User: How can a small protein grip a surface that mixes hydrophobic side chains, charged groups and exposed loop backbone? The target is a bacterial thioesterase domain-containing protein, and the binder is an 89-residue minibinder.

Target sequence: MNTLADQFNARGADALPGHLGLVITHVSPTEVRSELGVKPTTMAPNGFLHAGSVVTLADTSCGYGCVANLPKDATGFTTIELKSNHLGTAREGTIDCVATPVHLGRTTQVWDATVTHRETGKTIALFRCTQMVLYPKA

Starting binder: GITVKDIKDAMKDYVKEVEKSGEGTEDPRYKEESEKALKILEEGAEAEAKTKDPKEKKKIMEKIMKLLLEIFRSPVFNASLLLRLIRLQ

Modelled complex:
Amino acid sequence: MNTLADQFNARGADALPGHLGLVITHVSPTEVRSELGVKPTTMAPNGFLHAGSVVTLADTSCGYGCVANLPKDATGFTTIELKSNHLGTAREGTIDCVATPVHLGRTTQVWDATVTHRETGKTIALFRCTQMVLYPKA
Amino acid sequence: GITVKDIKDAMKDYVKEVEKSGEGTEDPRYKEESEKALKILEEGAEAEAKTKDPKEKKKIMEKIMKLLLEIFRSPVFNASLLLRLIRLQ
């Protein structure tokens, strides 16, 4: 049996998450865990982790959490707002993300994510986003 | 445990819904990819129904699980199909 993590990693393999090496490691009804390597392709030119790589990790994890919790008749979602507070950075190692739902509504979902540097335990970012849930036209 | 028939039925329901609404059939590969997937699922469900051997049933399902990963990877199908397949688990 394919795990939900296997399915989401397949979903992203030929898109931005796969290009950056983002890996979903765990999926449950209330939590998505993921990771991303700190390496030249995820860094900014100044030799520190790119803020966009951090946002991609958090946003992707929240998006997959949203898909896993879509109402029965939904066809997808679109992200209408996101915010990231970048509180740390890294020059090596791995960043870990834990995404958790804040609100699971019929028309909107809200997700939080915390990004942590694995090796030091330092908080890299605090993230929240809002998704609009999409349905077929009547 | 889920069966190949369950997966086939979920795919059939998805195809019926998107073709009725016209939303989700925009990719020019849609017809070929949906027909290919349904053929594999129909053949797998028939084979699964005919065998009593648990080892043979497992081999059939393993082949179908590889198809599901291809479906998840593909941009041809919308999130409604992914959701239907996730919920079987």

Advisor: It has to cover the hydrophobic parts while giving partners to the polar groups it takes out of water. All structures and binding outcomes here are computed predictions, and none comes from an experiment. Each mutant is compared with the parent sequence, meaning the best design so far.

User: What does S74->Q do to the binder?

Advisor: It is predicted to impair binding severely. S74 sits in a binder loop and hydrogen-bonds through its backbone to target R11. Glutamine has the same backbone, yet the mutant cannot be placed reliably, so the loop may need a small residue.

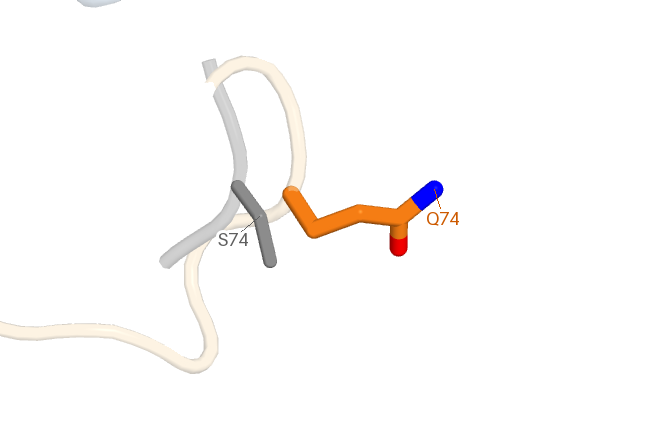
S74->Q is shown with the old side chain gray and the new one orange; target residues, blue in close-ups, are too distant to appear. Only one of the repeated predictions is pictured each time, with dashes for its possible hydrogen bonds; the text goes by what most predictions agree on, which may be fewer bonds.

User: And F72->N, in helix 3?

Advisor: This mutation is predicted to impair binding greatly. Binder F72 rests against target Q7, and its backbone bonds to target R11. Asparagine leaves the docking uncertain, perhaps because it lacks the ring's broad packing surface.

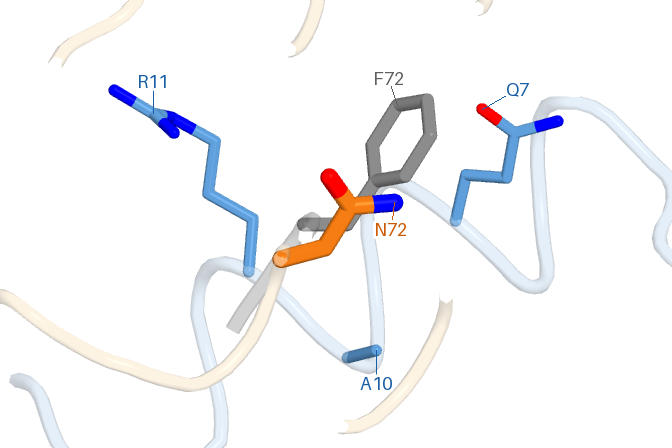
F72->N is shown with target Q7, A10 and R11.

User: How does L69->W fare?

Advisor: Tryptophan is predicted to impair binding sharply. From binder helix 3, L69 touches target N2, D6, Q7 and A10. No dependable complex emerges for the mutant, which suggests a spot fitted closely to leucine's shape.

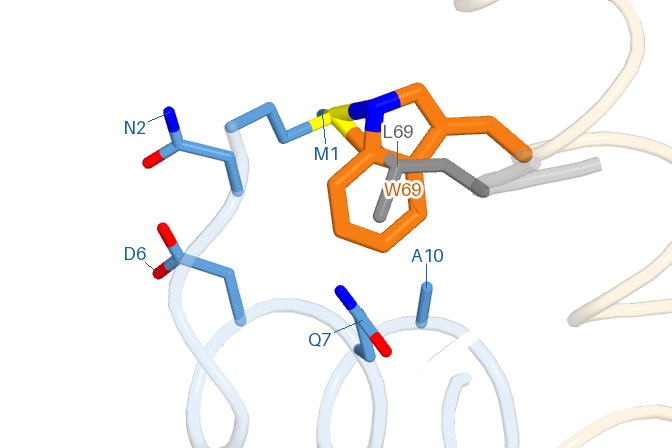
L69->W appears beside target N2, D6, Q7 and A10.

User: What about Q89->Y, at the binder's C-terminus?

Advisor: It is predicted to impair binding badly. Q89 hydrogen-bonds to target Q7, whereas the mutant has no clear position on the target. A bulky phenol probably cannot reproduce the amide's bonding geometry.

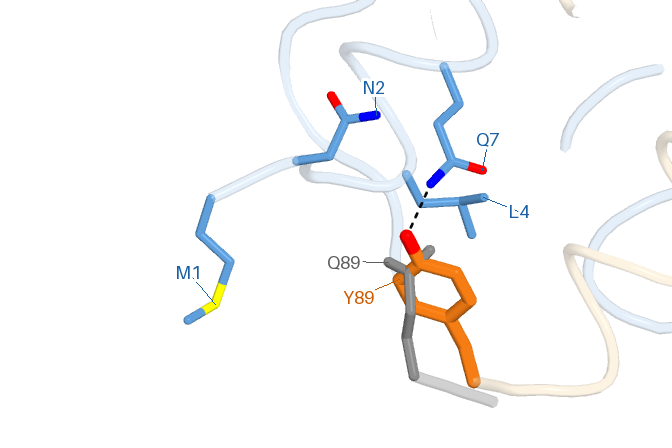
Q89->Y is drawn with target M1, N2, L4 and Q7.

User: And E17->W, in helix 1?

Advisor: This too is predicted to impair binding heavily. Binder E17 only grazes target P136, yet with tryptophan the whole arrangement becomes doubtful. So faint a contact does not explain the loss.

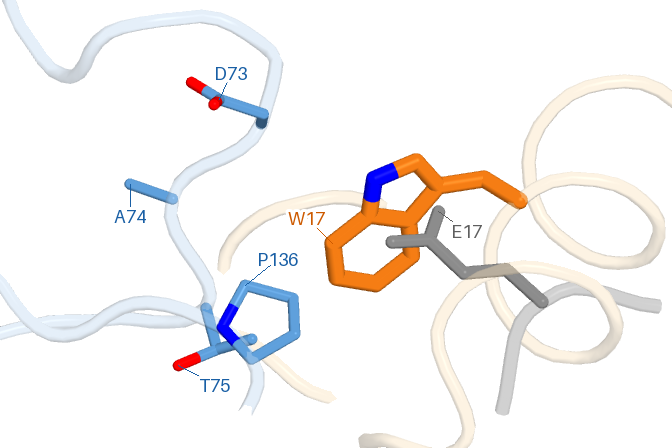
E17->W is shown near target D73, A74, T75 and P136.

User: What happens with R87->F, in helix 4?

Advisor: Phenylalanine is predicted to impair binding severely. Binder R87 hydrogen-bonds to the backbone of target L70 and lies against target K72. The ring cannot donate that bond, which may be why no convincing fit is found.

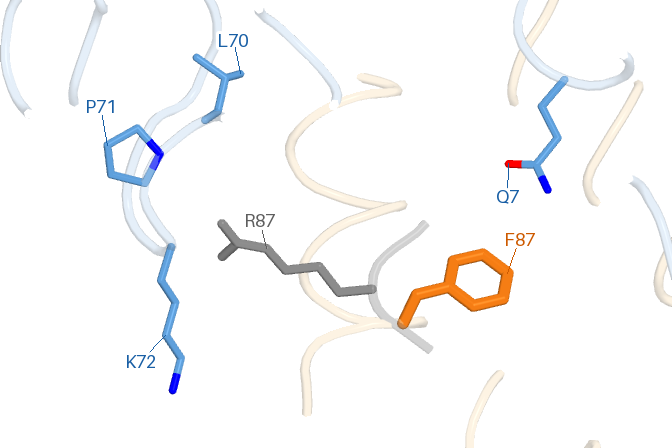
R87->F, overlaid on the parent's pose, appears with target Q7, L70, P71 and K72.

User: Back at binder position 69, what does L69->T do?

Advisor: It is predicted to impair binding greatly, leaving the placement unresolved. Short, polar threonine probably cannot cover leucine's patch on target N2, D6, Q7 and A10. Both a larger and a smaller residue thus fall short.

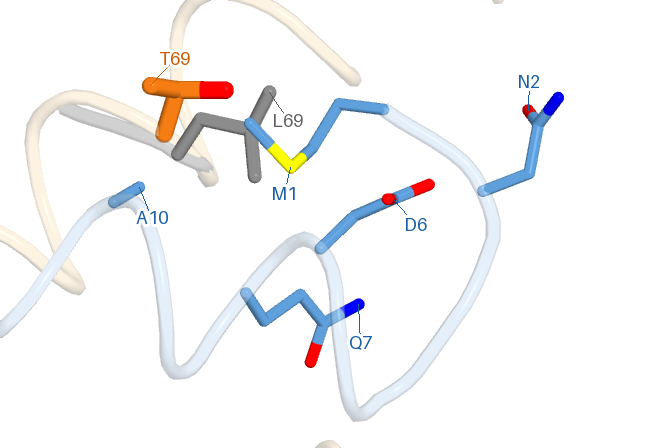
L69->T is drawn with target N2, D6, Q7 and A10.

User: And R87->E?

Advisor: Reversing the charge is predicted to impair binding drastically. No trustworthy interface replaces arginine's contacts with target L70 and K72. Like phenylalanine, glutamate lacks a side-chain donor, so this target loop seems to want one.

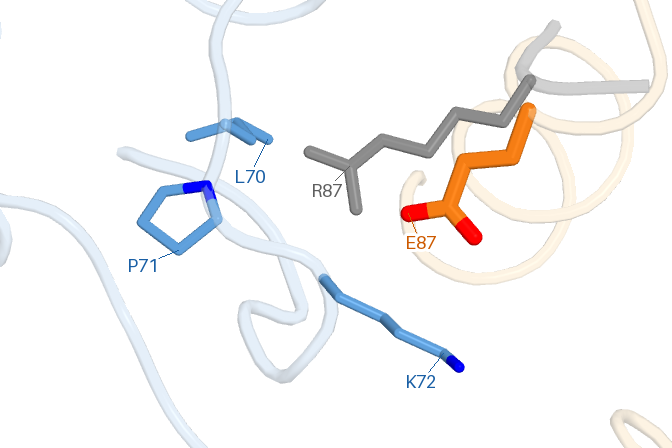
R87->E appears beside target L70, P71 and K72.

User: What about M65->N, in helix 3?

Advisor: It is predicted to improve binding greatly, and this mutant becomes the parent sequence. Like methionine, asparagine touches target M1 and N2 and bonds to N2 through its backbone. Elsewhere, binder L83 gains contact with target T75, and binder R87 moves its hydrogen bond from the backbone of target L70 to that of A74. A polar residue may suit the target's N-terminus, though the unchanged local contacts do not explain the gain.

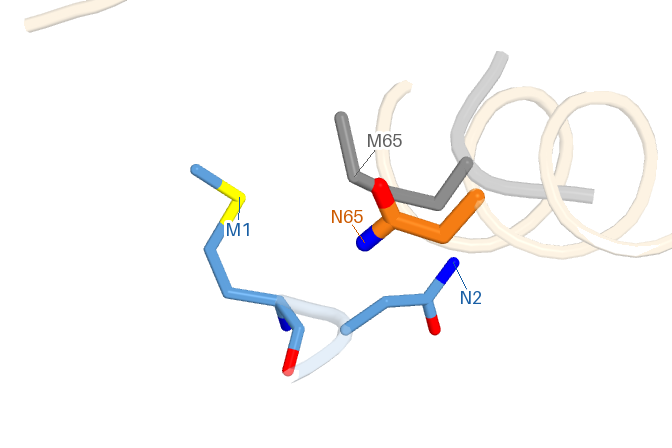
M65->N is shown with target M1 and N2.

User: On that new parent, how does F72->K fare?

Advisor: Lysine is predicted to impair binding severely. The phenylalanine's contacts with target Q7 and R11 give way to an ill-defined complex. A flexible, charged chain is presumably a poor substitute for a flat ring.

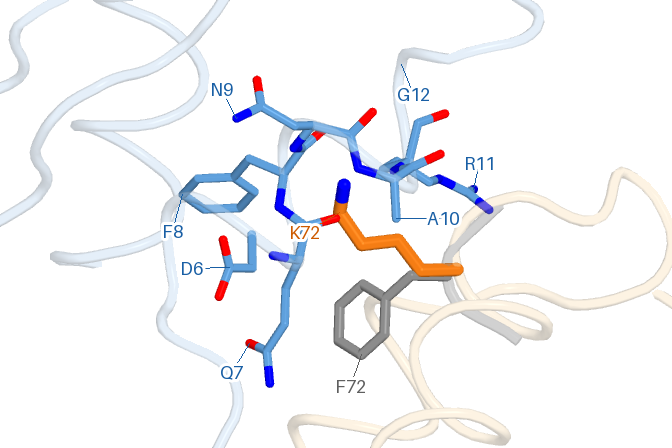
F72->K, overlaid on the parent's pose, appears with target residues including Q7, A10 and R11.

User: And F72->T?

Advisor: This mutation is also predicted to impair binding greatly, with no settled fit against target Q7 and R11. Asparagine, lysine and threonine all retain a backbone that could bond, so the missing ring is the likely common cause.

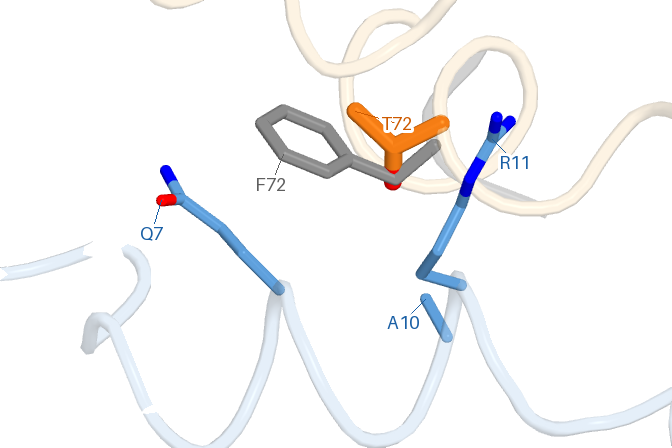
F72->T, overlaid on the parent's pose, is drawn with target Q7, A10 and R11.

User: What does A79->D do in helix 4?

Advisor: It is predicted to improve binding, and it joins N65 in the parent sequence. In the preceding parent, A79 has no consistent target contact. Aspartate forms a salt bridge with target R11, touches target V67 and G76, and bonds backbone to backbone with target T75. Pairing the charges plausibly anchors the helix. Binder E23 also picks up target P136 and K137, while packing is lost between binder N65, R73 and L83 and target N2, A13 and T75, respectively.

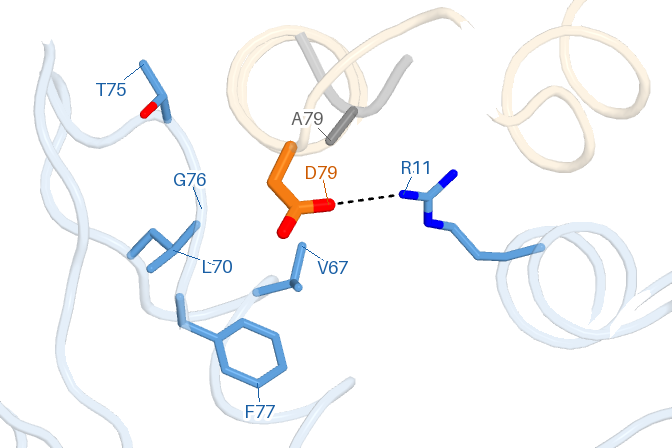
A79->D is shown with target R11, V67, T75 and G76.

User: What about D79->F?

Advisor: Phenylalanine here is predicted to impair binding sharply. It removes the salt bridge to target R11, and the binder's position becomes uncertain. Hydrophobic bulk near target V67 apparently cannot replace the charge.

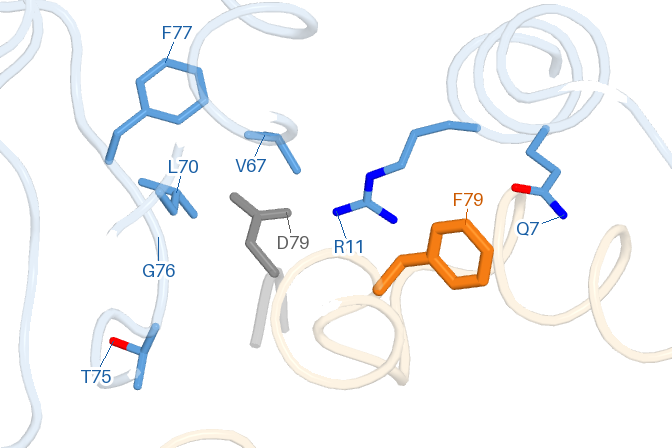
D79->F, overlaid on the parent's pose, appears with target R11, V67, T75 and G76.

User: And D79->T?

Advisor: It is predicted to impair binding heavily, again without a reliable complex. Threonine is polar and near aspartate's size but neutral, which strengthens the inference that charge pairing with target R11 matters.

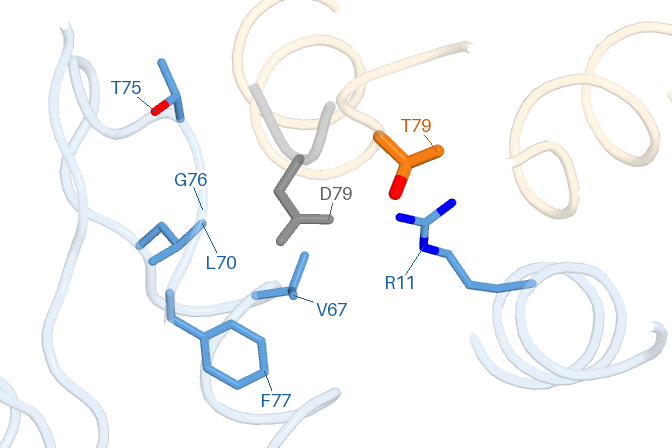
D79->T is drawn with target R11, V67, T75 and G76.

User: How does L83->A fare, a turn along helix 4?

Advisor: Alanine is predicted to improve binding and enters the parent sequence alongside N65 and D79. Leucine touches target L70 and K72, while alanine keeps only L70. Binder I86 now reaches target A68 and binder Q89 reaches target L4, although binder S80 loses target T75. The smaller side chain may let the helix end settle closer.

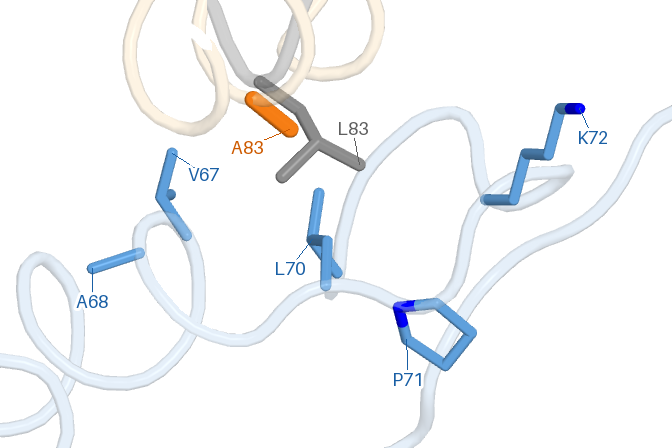
L83->A appears beside target A68, L70 and K72.

User: What happens with N65->H?

Advisor: Binding is predicted to stay about the same, so the parent keeps N65. Histidine retains the contact with target M1 and the backbone bond to target N2, and adds packing against N2. Binder R73 meanwhile stops packing against target D14, possibly offsetting that.

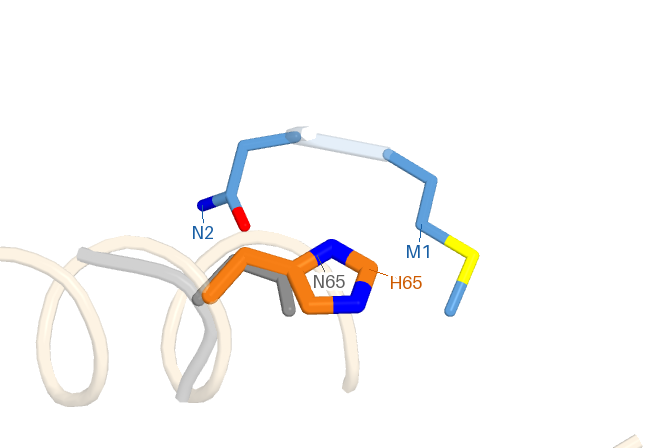
N65->H is shown with target M1 and N2.

User: And N65->I?

Advisor: Isoleucine is predicted to impair binding. It touches target N2 but loses target M1 and the backbone bond, and binder L69 also loses N2. With methionine and isoleucine both behind asparagine and histidine, this position seems to prefer polar residues.

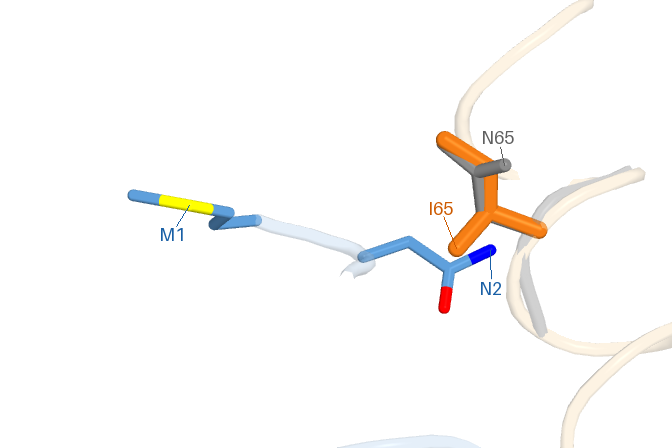
N65->I is drawn with target M1 and N2.

User: What does E23->W do, in a binder loop?

Advisor: It is predicted to leave binding essentially unchanged, and E23 stays. Glutamate touches target P136 and hydrogen-bonds to the backbone of target K137. Tryptophan lies against both without that bond, so added packing may compensate.

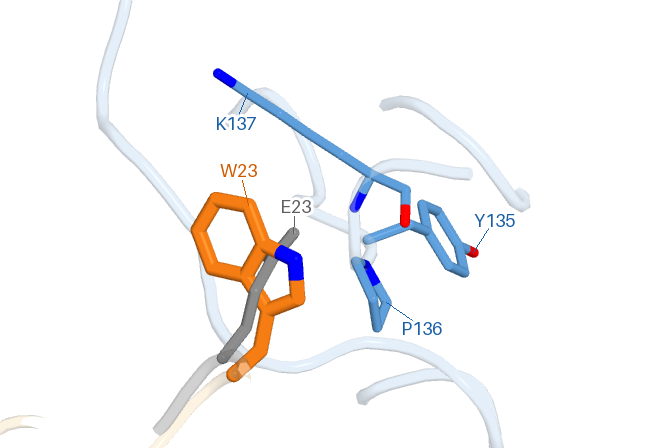
E23->W appears beside target Y135, P136 and K137.

User: Which design comes out best overall?

Advisor: The one carrying M65->N/A79->D/L83->A, which together are predicted to improve binding greatly over the start.

Final binder: GITVKDIKDAMKDYVKEVEKSGEGTEDPRYKEESEKALKILEEGAEAEAKTKDPKEKKKIMEKINKLLLEIFRSPVFNDSLLARLIRLQ

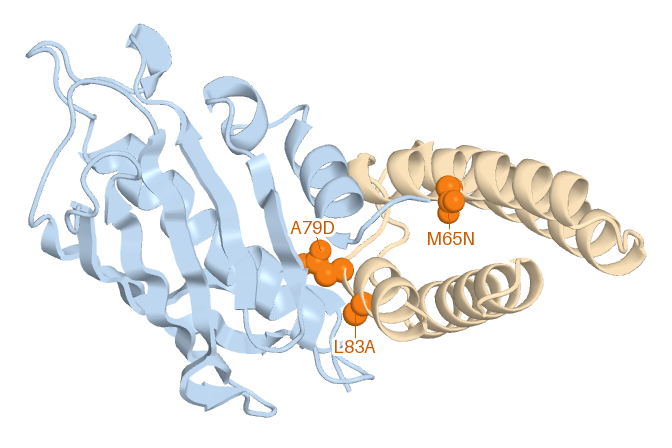
The final complex shows the target in pale blue and the binder in pale orange, with side chains that differ from the start as orange spheres.

User: So what does this target want from a binder?

Advisor: The predictions favor an interface carried by binder helices 3 and 4 and their adjoining loops. On helix 3, they favor a polar residue, asparagine or histidine, at 65 beside the target's N-terminus, leucine at 69 against target D6, Q7 and A10, and phenylalanine at 72 against target Q7 and R11. Serine suits loop position 74.

On helix 4, they favor aspartate at 79 to pair with target R11, a small residue at 83 beside target L70, and arginine at 87, which bonds to that leucine's backbone again in the final design. Binder I86, never varied, covers target L4, F8 and A68, and binder Q89 supplies an amide for target Q7. Binder position 23 accepts glutamate or tryptophan.

The predictions argue against hydrophobic residues at binder position 65, resizing 69, removing the ring at 72, enlarging 74, neutralizing 79, losing the donor at 87, and placing large aromatics at 17 or 89.